The target is a bacterial FMN-binding protein related to pyridoxamine 5'-phosphate oxidase. The site is an acidic strand and loop beside a helical patch rich in aromatic residues.

Target sequence: MIPKEILHAWQEREKAVVLTTVSSEGMPNSIWATCADIYDEKTVVVADNYFNKTKQNIQNGTLASVLFLTKQRKSYQFKGTVSYHTEGPYFDFMKAFNPAQLPGHGALAIHVQEAYSGADKLI

Starting binder, a 117-residue nanobody: EVQLVESGGGLVQPGGSLTLSCAASGFSISDYPMAWYRQAPGKKRELVAYIRRSGSTVYMKSVKGRFTISRDNAKNSVYLQMNSLRAEDTAVYYCAAPLPDGVGAYWGQGTLVTVSS

Backbone model:
């Protein structure tokens, strides 16, 4: 369950968050994502507008992290497993927040296993 | 048996207001995020408003600032307040409870909203 502190902080986040995935060889790939939102107390959804290496890592079974900074310069991070969706509730949720002019090829759901406030593991 | 039953649809003039209600039975909405979708003739069904278990919300861009989703867990009900209605808001509105697997949902039967002068 994502702690309430982090749910509140998400509302004050800088526009772009960092999504990181890992290749089967252990090589990280990080991208800026401006189209992401918290689905529920366990799940964050990121829109696939222009995934490339990120998409390959997803297909190969990556874990993922989302790192964000608030306007007050506080750092927070989610980590967990992923699933990729081209239809259904996660996809519909993504289409609601994703700007209509962007492709929205799919919704990456991050199933949060760990959450951090700076260096402090909160779950 | 799980049911979601919408009510409150009807004919309204542009600029008008309407409140939709959704009564759930067979499960507790306190365990679910809840949503309103709509489907206009010839278009795909789209998510309009979403409310988390926490009460925080997400809206599609075209309705943000005009529509308000709310939940009353004690009454097992969800509402959509629609203000400043436009012709393009004409659609069948569905209440939904997305399932935890991210694939399915419980659906209501829908209620028609027609915005016409």
């Amino acid at each position: 369950m994502i702690p309430k502190e982090i749910l509140h902080a998400w509302q004050e986040r800088e526009k772009a968050v960092v999504l990181t995935t890992v290749s089967s060889e252990g090589m990280p790939n990080s991208i800026w994502a401006t189209c992401a939102d918290i689905y529920d107390e366990k799940t964050v959804v990121v829109a696939d507008n222009y995934f490339n290496k990120t998409k390959q890592n997803i297909q190969n079974g990556t874990l993922a992290s989302v790192l964000f900074l608030t306007k007050q310069r506080k750092s927070y991070q989610f980590k967990g497993t992923v699933s990729y969706h081209t239809e259904g509730p996660y996809f519909d949720f993504m289409k609601a927040f994703n700007p209509a002019q962007l492709p929205g090829h799919g919704a990456l759901a991050i199933h949060v296993q760990e959450a951090y406030s700076g260096a402090d593991k909160l779950i | 048996e799980v049911q979601l039953v919408e009510s409150g649809g009807g004919l309204v003039q542009p600029g008008g207001s309407l409140t939709l209600s959704c009564a759930a039975s067979g499960f507790s909405i306190s365990d679910y995020p809840m949503a309103w979708y709509r489907q206009a003739p010839g278009k795909k069904r789209e998510l309009v408003a979403y409310i988390r278990r926490s009460g925080s919300t997400v809206y599609m861009k075209s309705v943000k600032g005009r529509f308000t989703i709310s939940r009353d867990n004690a009454k097992n009900s969800v509402y959509l307040q629609m203000n400043s209605l436009r012709a393009e808001d004409t659609a069948v509105y569905y209440c939904a409870a997305p399932l935890p697997d991210g694939v399915g949902a419980y659906w209501g039967q829908g209620t028609l909203v027609t915005v016409s002068s």

Numbering runs sequentially along each chain and follows no antibody scheme. All structures and outcomes here are computed, so read every effect on binding as a prediction.

Initially, the binder's CDR2 meets target D37, I38, Y39, E41 and F93, its framework rests against target D92 and A96, and CDR3 reaches target P89 and Y90. Every replacement is in the binder, and each variant is built on and compared with the current lead, the best design so far.

Problem: What does R53Y/D101I/V103I do to the starting design?

Solution: Predicted affinity decreases sharply. In the lead, CDR2's R53 lies against target E41, while CDR3's D101 and V103 only graze the target. The variant cannot be placed reliably. Trading charges for hydrophobic bulk may suit this edge poorly, but no single replacement can be blamed.

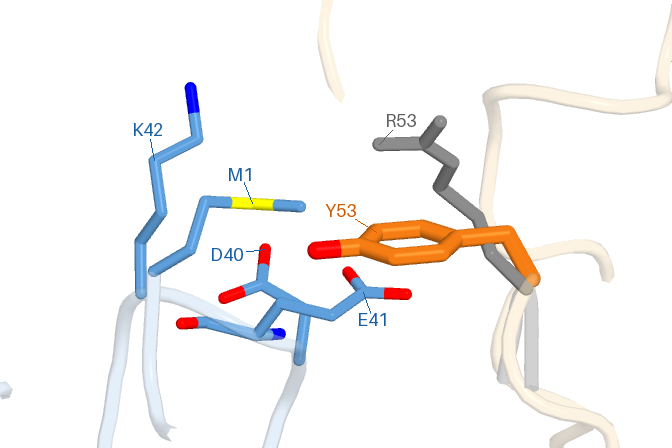
R53Y is overlaid on the lead's pose near target D40, E41 and K42, with the old side chain gray, the new one orange and target residues blue. Each close-up shows one of several predicted models, with close polar atoms joined by dashes; a bond that most other predictions lack is treated as absent in the text.

Problem: How does R52Y/R53N/P100F fare?

Solution: It ranks far lower. The lead's R52 forms a salt bridge with target D37 and a hydrogen bond to the backbone of target I38, and the backbone of binder P100 bonds to target Y90. The new contacts are uncertain, but tyrosine cannot keep the salt bridge, which is one plausible cost.

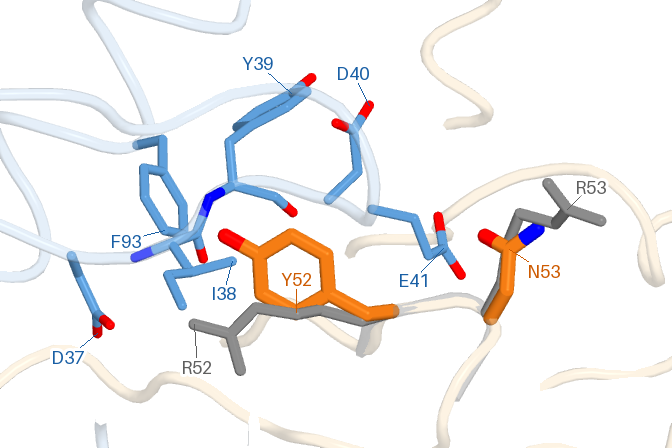
R52Y/R53N is overlaid on the lead's pose near target D37, I38 and E41.

Problem: What follows from Y50L/G102V?

Solution: The variant is predicted to bind more weakly, and its position is unresolved. Binder Y50 nestles against target Y39 and F93 and hydrogen-bonds to the Y39 backbone. Leucine has neither ring nor hydroxyl, although the valine added in CDR3 could also contribute.

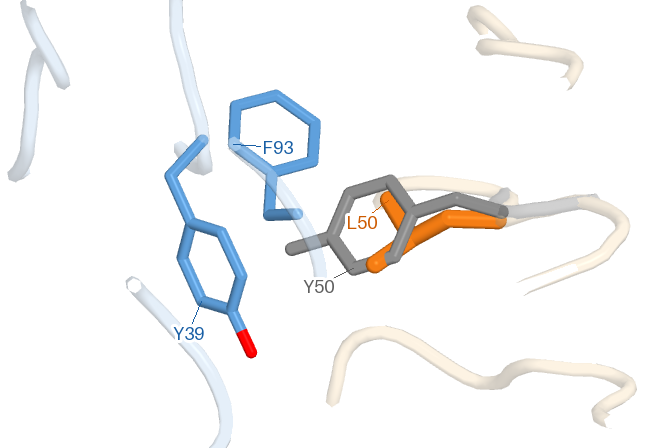
Y50L is shown with target Y39 and F93.

Problem: Where does S54T/G102Y/V103I rank?

Solution: It ranks lower. Binder S54 skims target E41, and binder G102 and V103 skim the region around target P89. All three grow, perhaps beyond the room available, but no dependable model of the complex shows this.

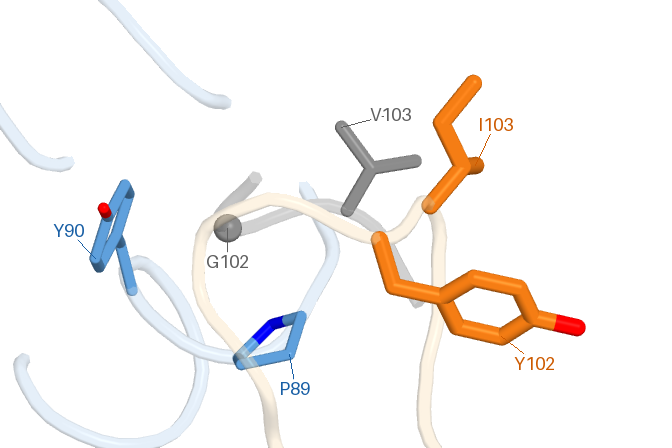
G102Y/V103I is overlaid on the lead's pose beside target P89 and Y90.

Problem: What is the effect of R53T alone?

Solution: It is expected to enhance affinity, and the variant becomes the current lead. Arginine leaned against target E41, whereas threonine hydrogen-bonds to it. A short, well-placed hydroxyl apparently serves this carboxylate better than a long, positive side chain that forms no salt bridge.

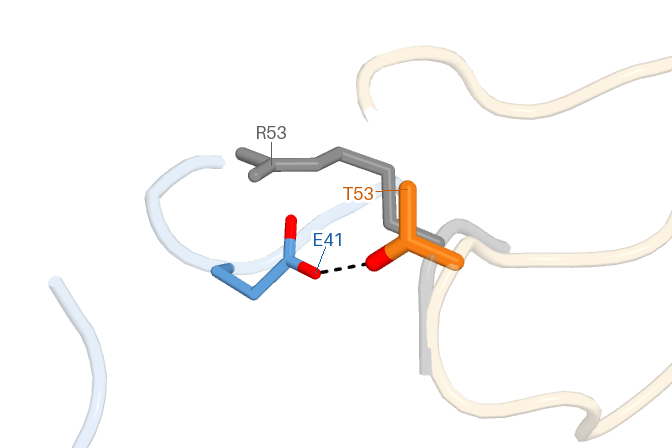
R53T is shown with target E41.

Problem: How does S54D/P98F/G104S compare?

Solution: It comes out ahead in the prediction, and all three replacements carry forward. In CDR3, F98 keeps proline's contact with target P89 and also reaches target Y39. Binder D54 has no stable partner, S104 only brushes target P89, and binder P100 loses its backbone bond to target Y90. The wider aromatic contact may explain the gain, but this variant does not isolate it.

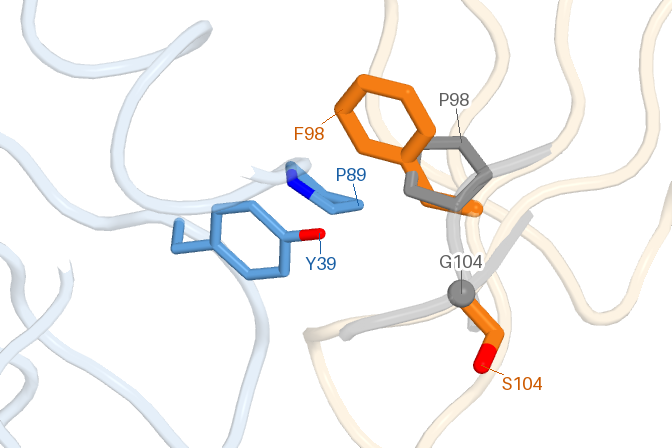
P98F/G104S is shown with target Y39 and P89.

Problem: What happens with Y50V/F98D/G102F?

Solution: It is predicted to bind far more weakly, with no clear arrangement on the target. The binder rings at 50 and 98, which both met target Y39, are gone. A charge facing nonpolar surface at 98 and extra bulk at 102 may compound the loss.

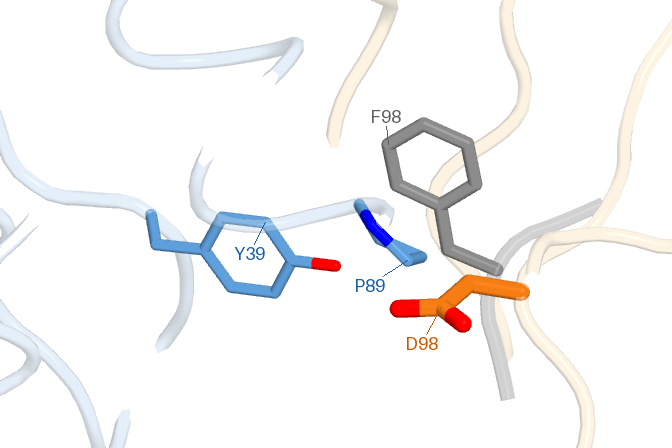
F98D is overlaid on the lead's pose beside target Y39 and P89.

Problem: What does S104W do in CDR3?

Solution: Predicted affinity decreases greatly. Tryptophan presses against target P89, which serine hardly reached, and the backbone of binder G102 gains a hydrogen bond to target Y90. These contacts do not explain the result: more contact need not mean a better design.

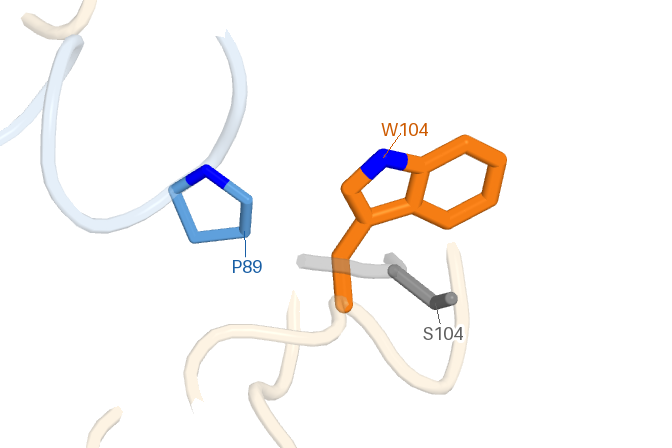
S104W is shown with target P89.

Problem: How does the lead respond to F98G?

Solution: The variant falls far behind in the prediction and has no trustworthy pose. Glycine removes the ring that covered target Y39 and P89 and may also loosen CDR3. Either effect could account for the drop.

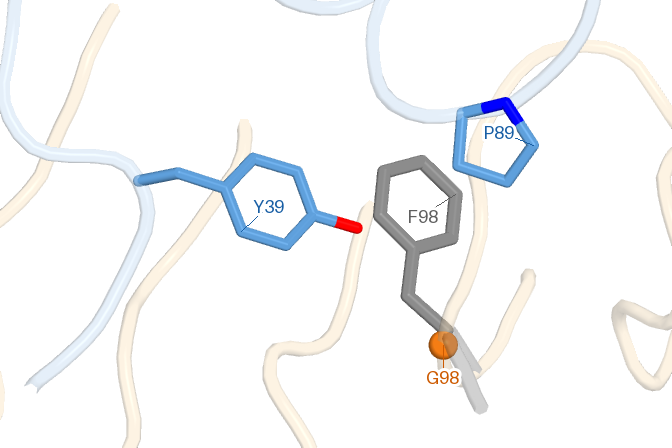
F98G is overlaid on the lead's pose near target Y39 and P89.

Problem: What about G102Y on its own?

Solution: It ranks much lower. Binder G102 makes only glancing contact with target Y39, P89 and Y90, and the variant's placement is uncertain. The loop may need glycine's small size or its unusual backbone freedom.

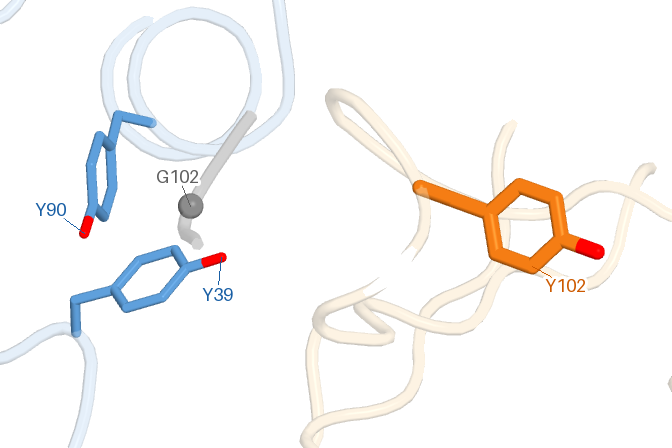
G102Y is overlaid on the lead's pose beside target Y39 and Y90.

Problem: What comes of R52K/Y59G/S104N?

Solution: The set is expected to reduce affinity sharply, and no reliable complex emerges. Lysine keeps the charge but lacks arginine's branched tip, which may be needed to engage target D37 and I38 together. Removing binder Y59, which grazes target A96, or changing S104 could matter as much.

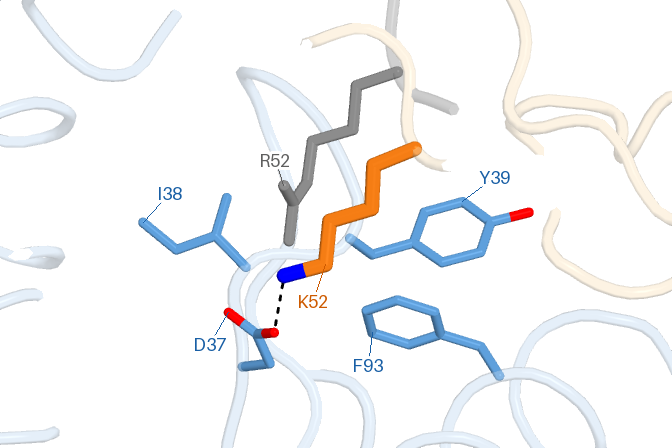
R52K is shown with target D37, I38, Y39 and F93.

Problem: How does S104A fare?

Solution: It is predicted to bind much more weakly, with no settled pose. Serine's faint contact with target P89 does not explain so large an effect. Its hydroxyl might support the loop's shape, although earlier leads manage with glycine here.

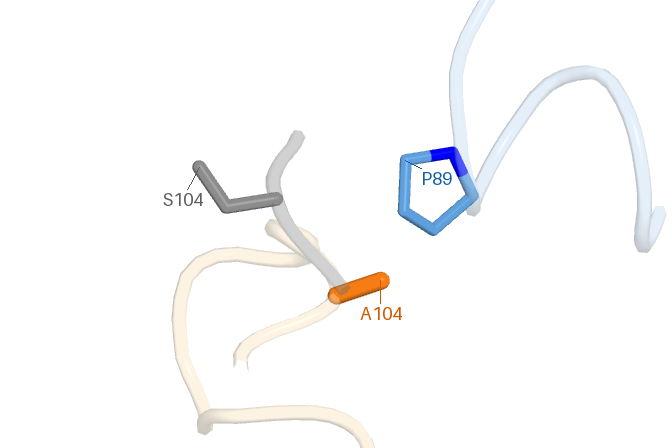
S104A is shown with target P89.

Problem: What does R52Y do by itself?

Solution: Predicted affinity decreases steeply. The variant cannot be positioned with confidence, but tyrosine has no positive charge to pair with target D37. This isolated replacement suggests that arginine's hold on target D37 and the I38 backbone anchors CDR2.

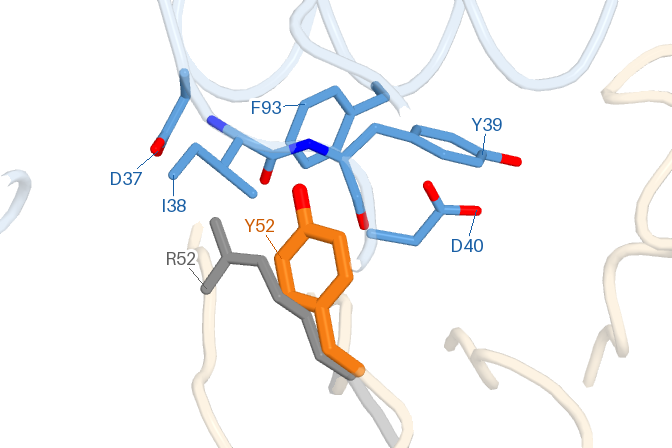
R52Y is overlaid on the lead's pose near target D37, I38 and Y39.

Problem: Where does F98P/V103T land?

Solution: It ranks about the same, so the lead is unchanged. P98 meets target Y39 and P89 only lightly, T103 stays peripheral like valine, and framework L47 gains contact with target A96. Proline's rigidity may preserve a loop shape that glycine cannot, or T103 may offset a loss.

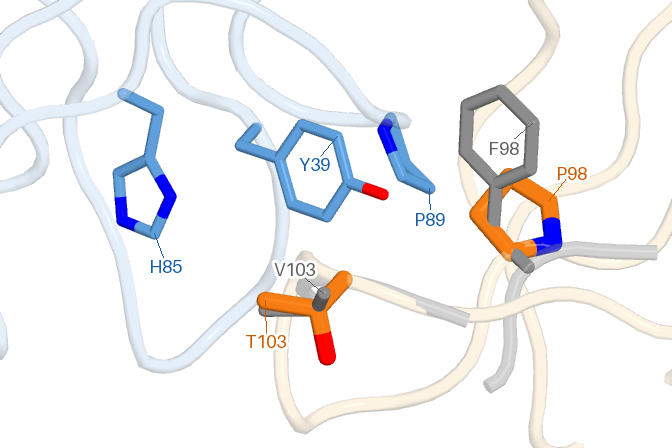
F98P/V103T is shown with target Y39, H85 and P89.

Problem: What is the result of G102S?

Solution: It comes out far behind in the prediction, and its contacts cannot be assigned. Even a small side chain fares badly near target Y39 and Y90, strengthening the inference that this part of CDR3 needs glycine.

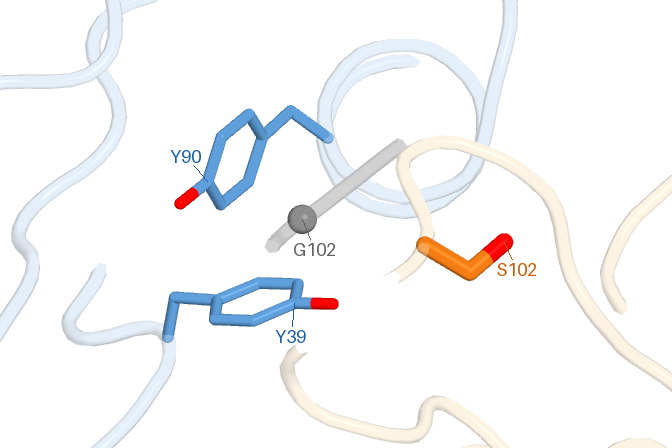
G102S is overlaid on the lead's pose beside target Y39 and Y90.

Problem: How does Y50T/D101L compare?

Solution: It ranks far lower and lacks a convincing pose. Threonine retains a hydroxyl but is probably too short to reproduce tyrosine's contacts with target Y39 and F93. Binder D101, which skims target Y90, loses its charge too, so the causes cannot be separated.

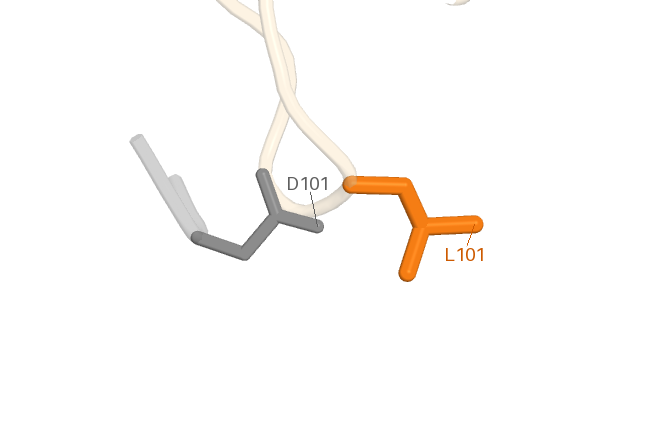
D101L is overlaid on the lead's pose, with no target residue close enough to draw.

Problem: What happens with V103T/A105Q?

Solution: The variant is predicted to bind more tightly and becomes the lead. Q105 rests against target P89, where alanine had no lasting contact, while T103 only brushes it. Binder L47 gains contact with target A96, and the backbone of binder P100 hydrogen-bonds to target K42. Glutamine's reach is a plausible contributor, though neither replacement is tested alone.

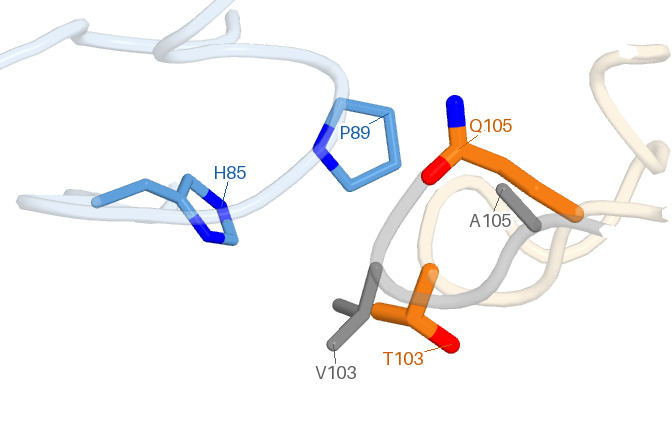
V103T/A105Q is shown with target H85 and P89.

The best design overall carries R53T/S54D/P98F/V103T/G104S/A105Q. It ranks far higher than the start, and its interface is modelled with confidence.

Final sequence: EVQLVESGGGLVQPGGSLTLSCAASGFSISDYPMAWYRQAPGKKRELVAYIRTDGSTVYMKSVKGRFTISRDNAKNSVYLQMNSLRAEDTAVYYCAAFLPDGTSQYWGQGTLVTVSS

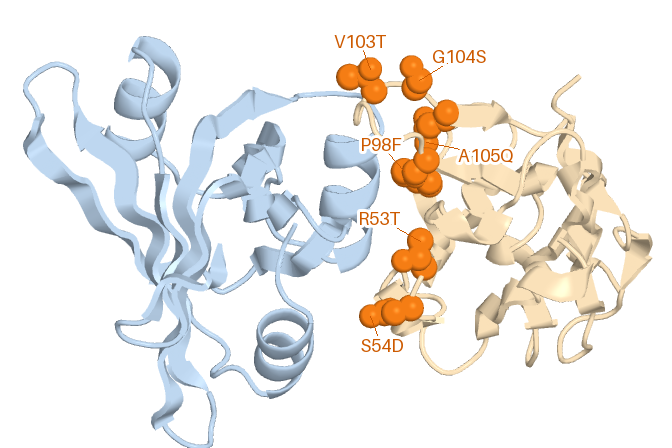
The final complex shows the target in pale blue and the binder in pale orange, with side chains that differ from the start as orange spheres.

Against this target, the predictions favor a CDR2 that matches the acidic strand and loop: arginine at 52 for target D37 and I38, threonine at 53 to hydrogen-bond with target E41, and tyrosine at 50 for target Y39 and F93. Binder Y37, L47 and V58, never varied, cover the helical residues D92, F93, A96 and F97 of the target, with Y37 also hydrogen-bonding to D92.

In CDR3, they favor phenylalanine at 98 against target Y39 and P89, though proline is comparable when paired with T103. Glutamine at 105, introduced with T103, adds contact with target P89, and the backbone at 100 meets target K42. Glycine at 102 and serine at 104 are best kept despite their light contacts. The predictions disfavor replacing R52, putting glycine at 98, adding a side chain at 102, or making 104 alanine or tryptophan. Every variant lacking Y50 also ranks lower, though always alongside other replacements.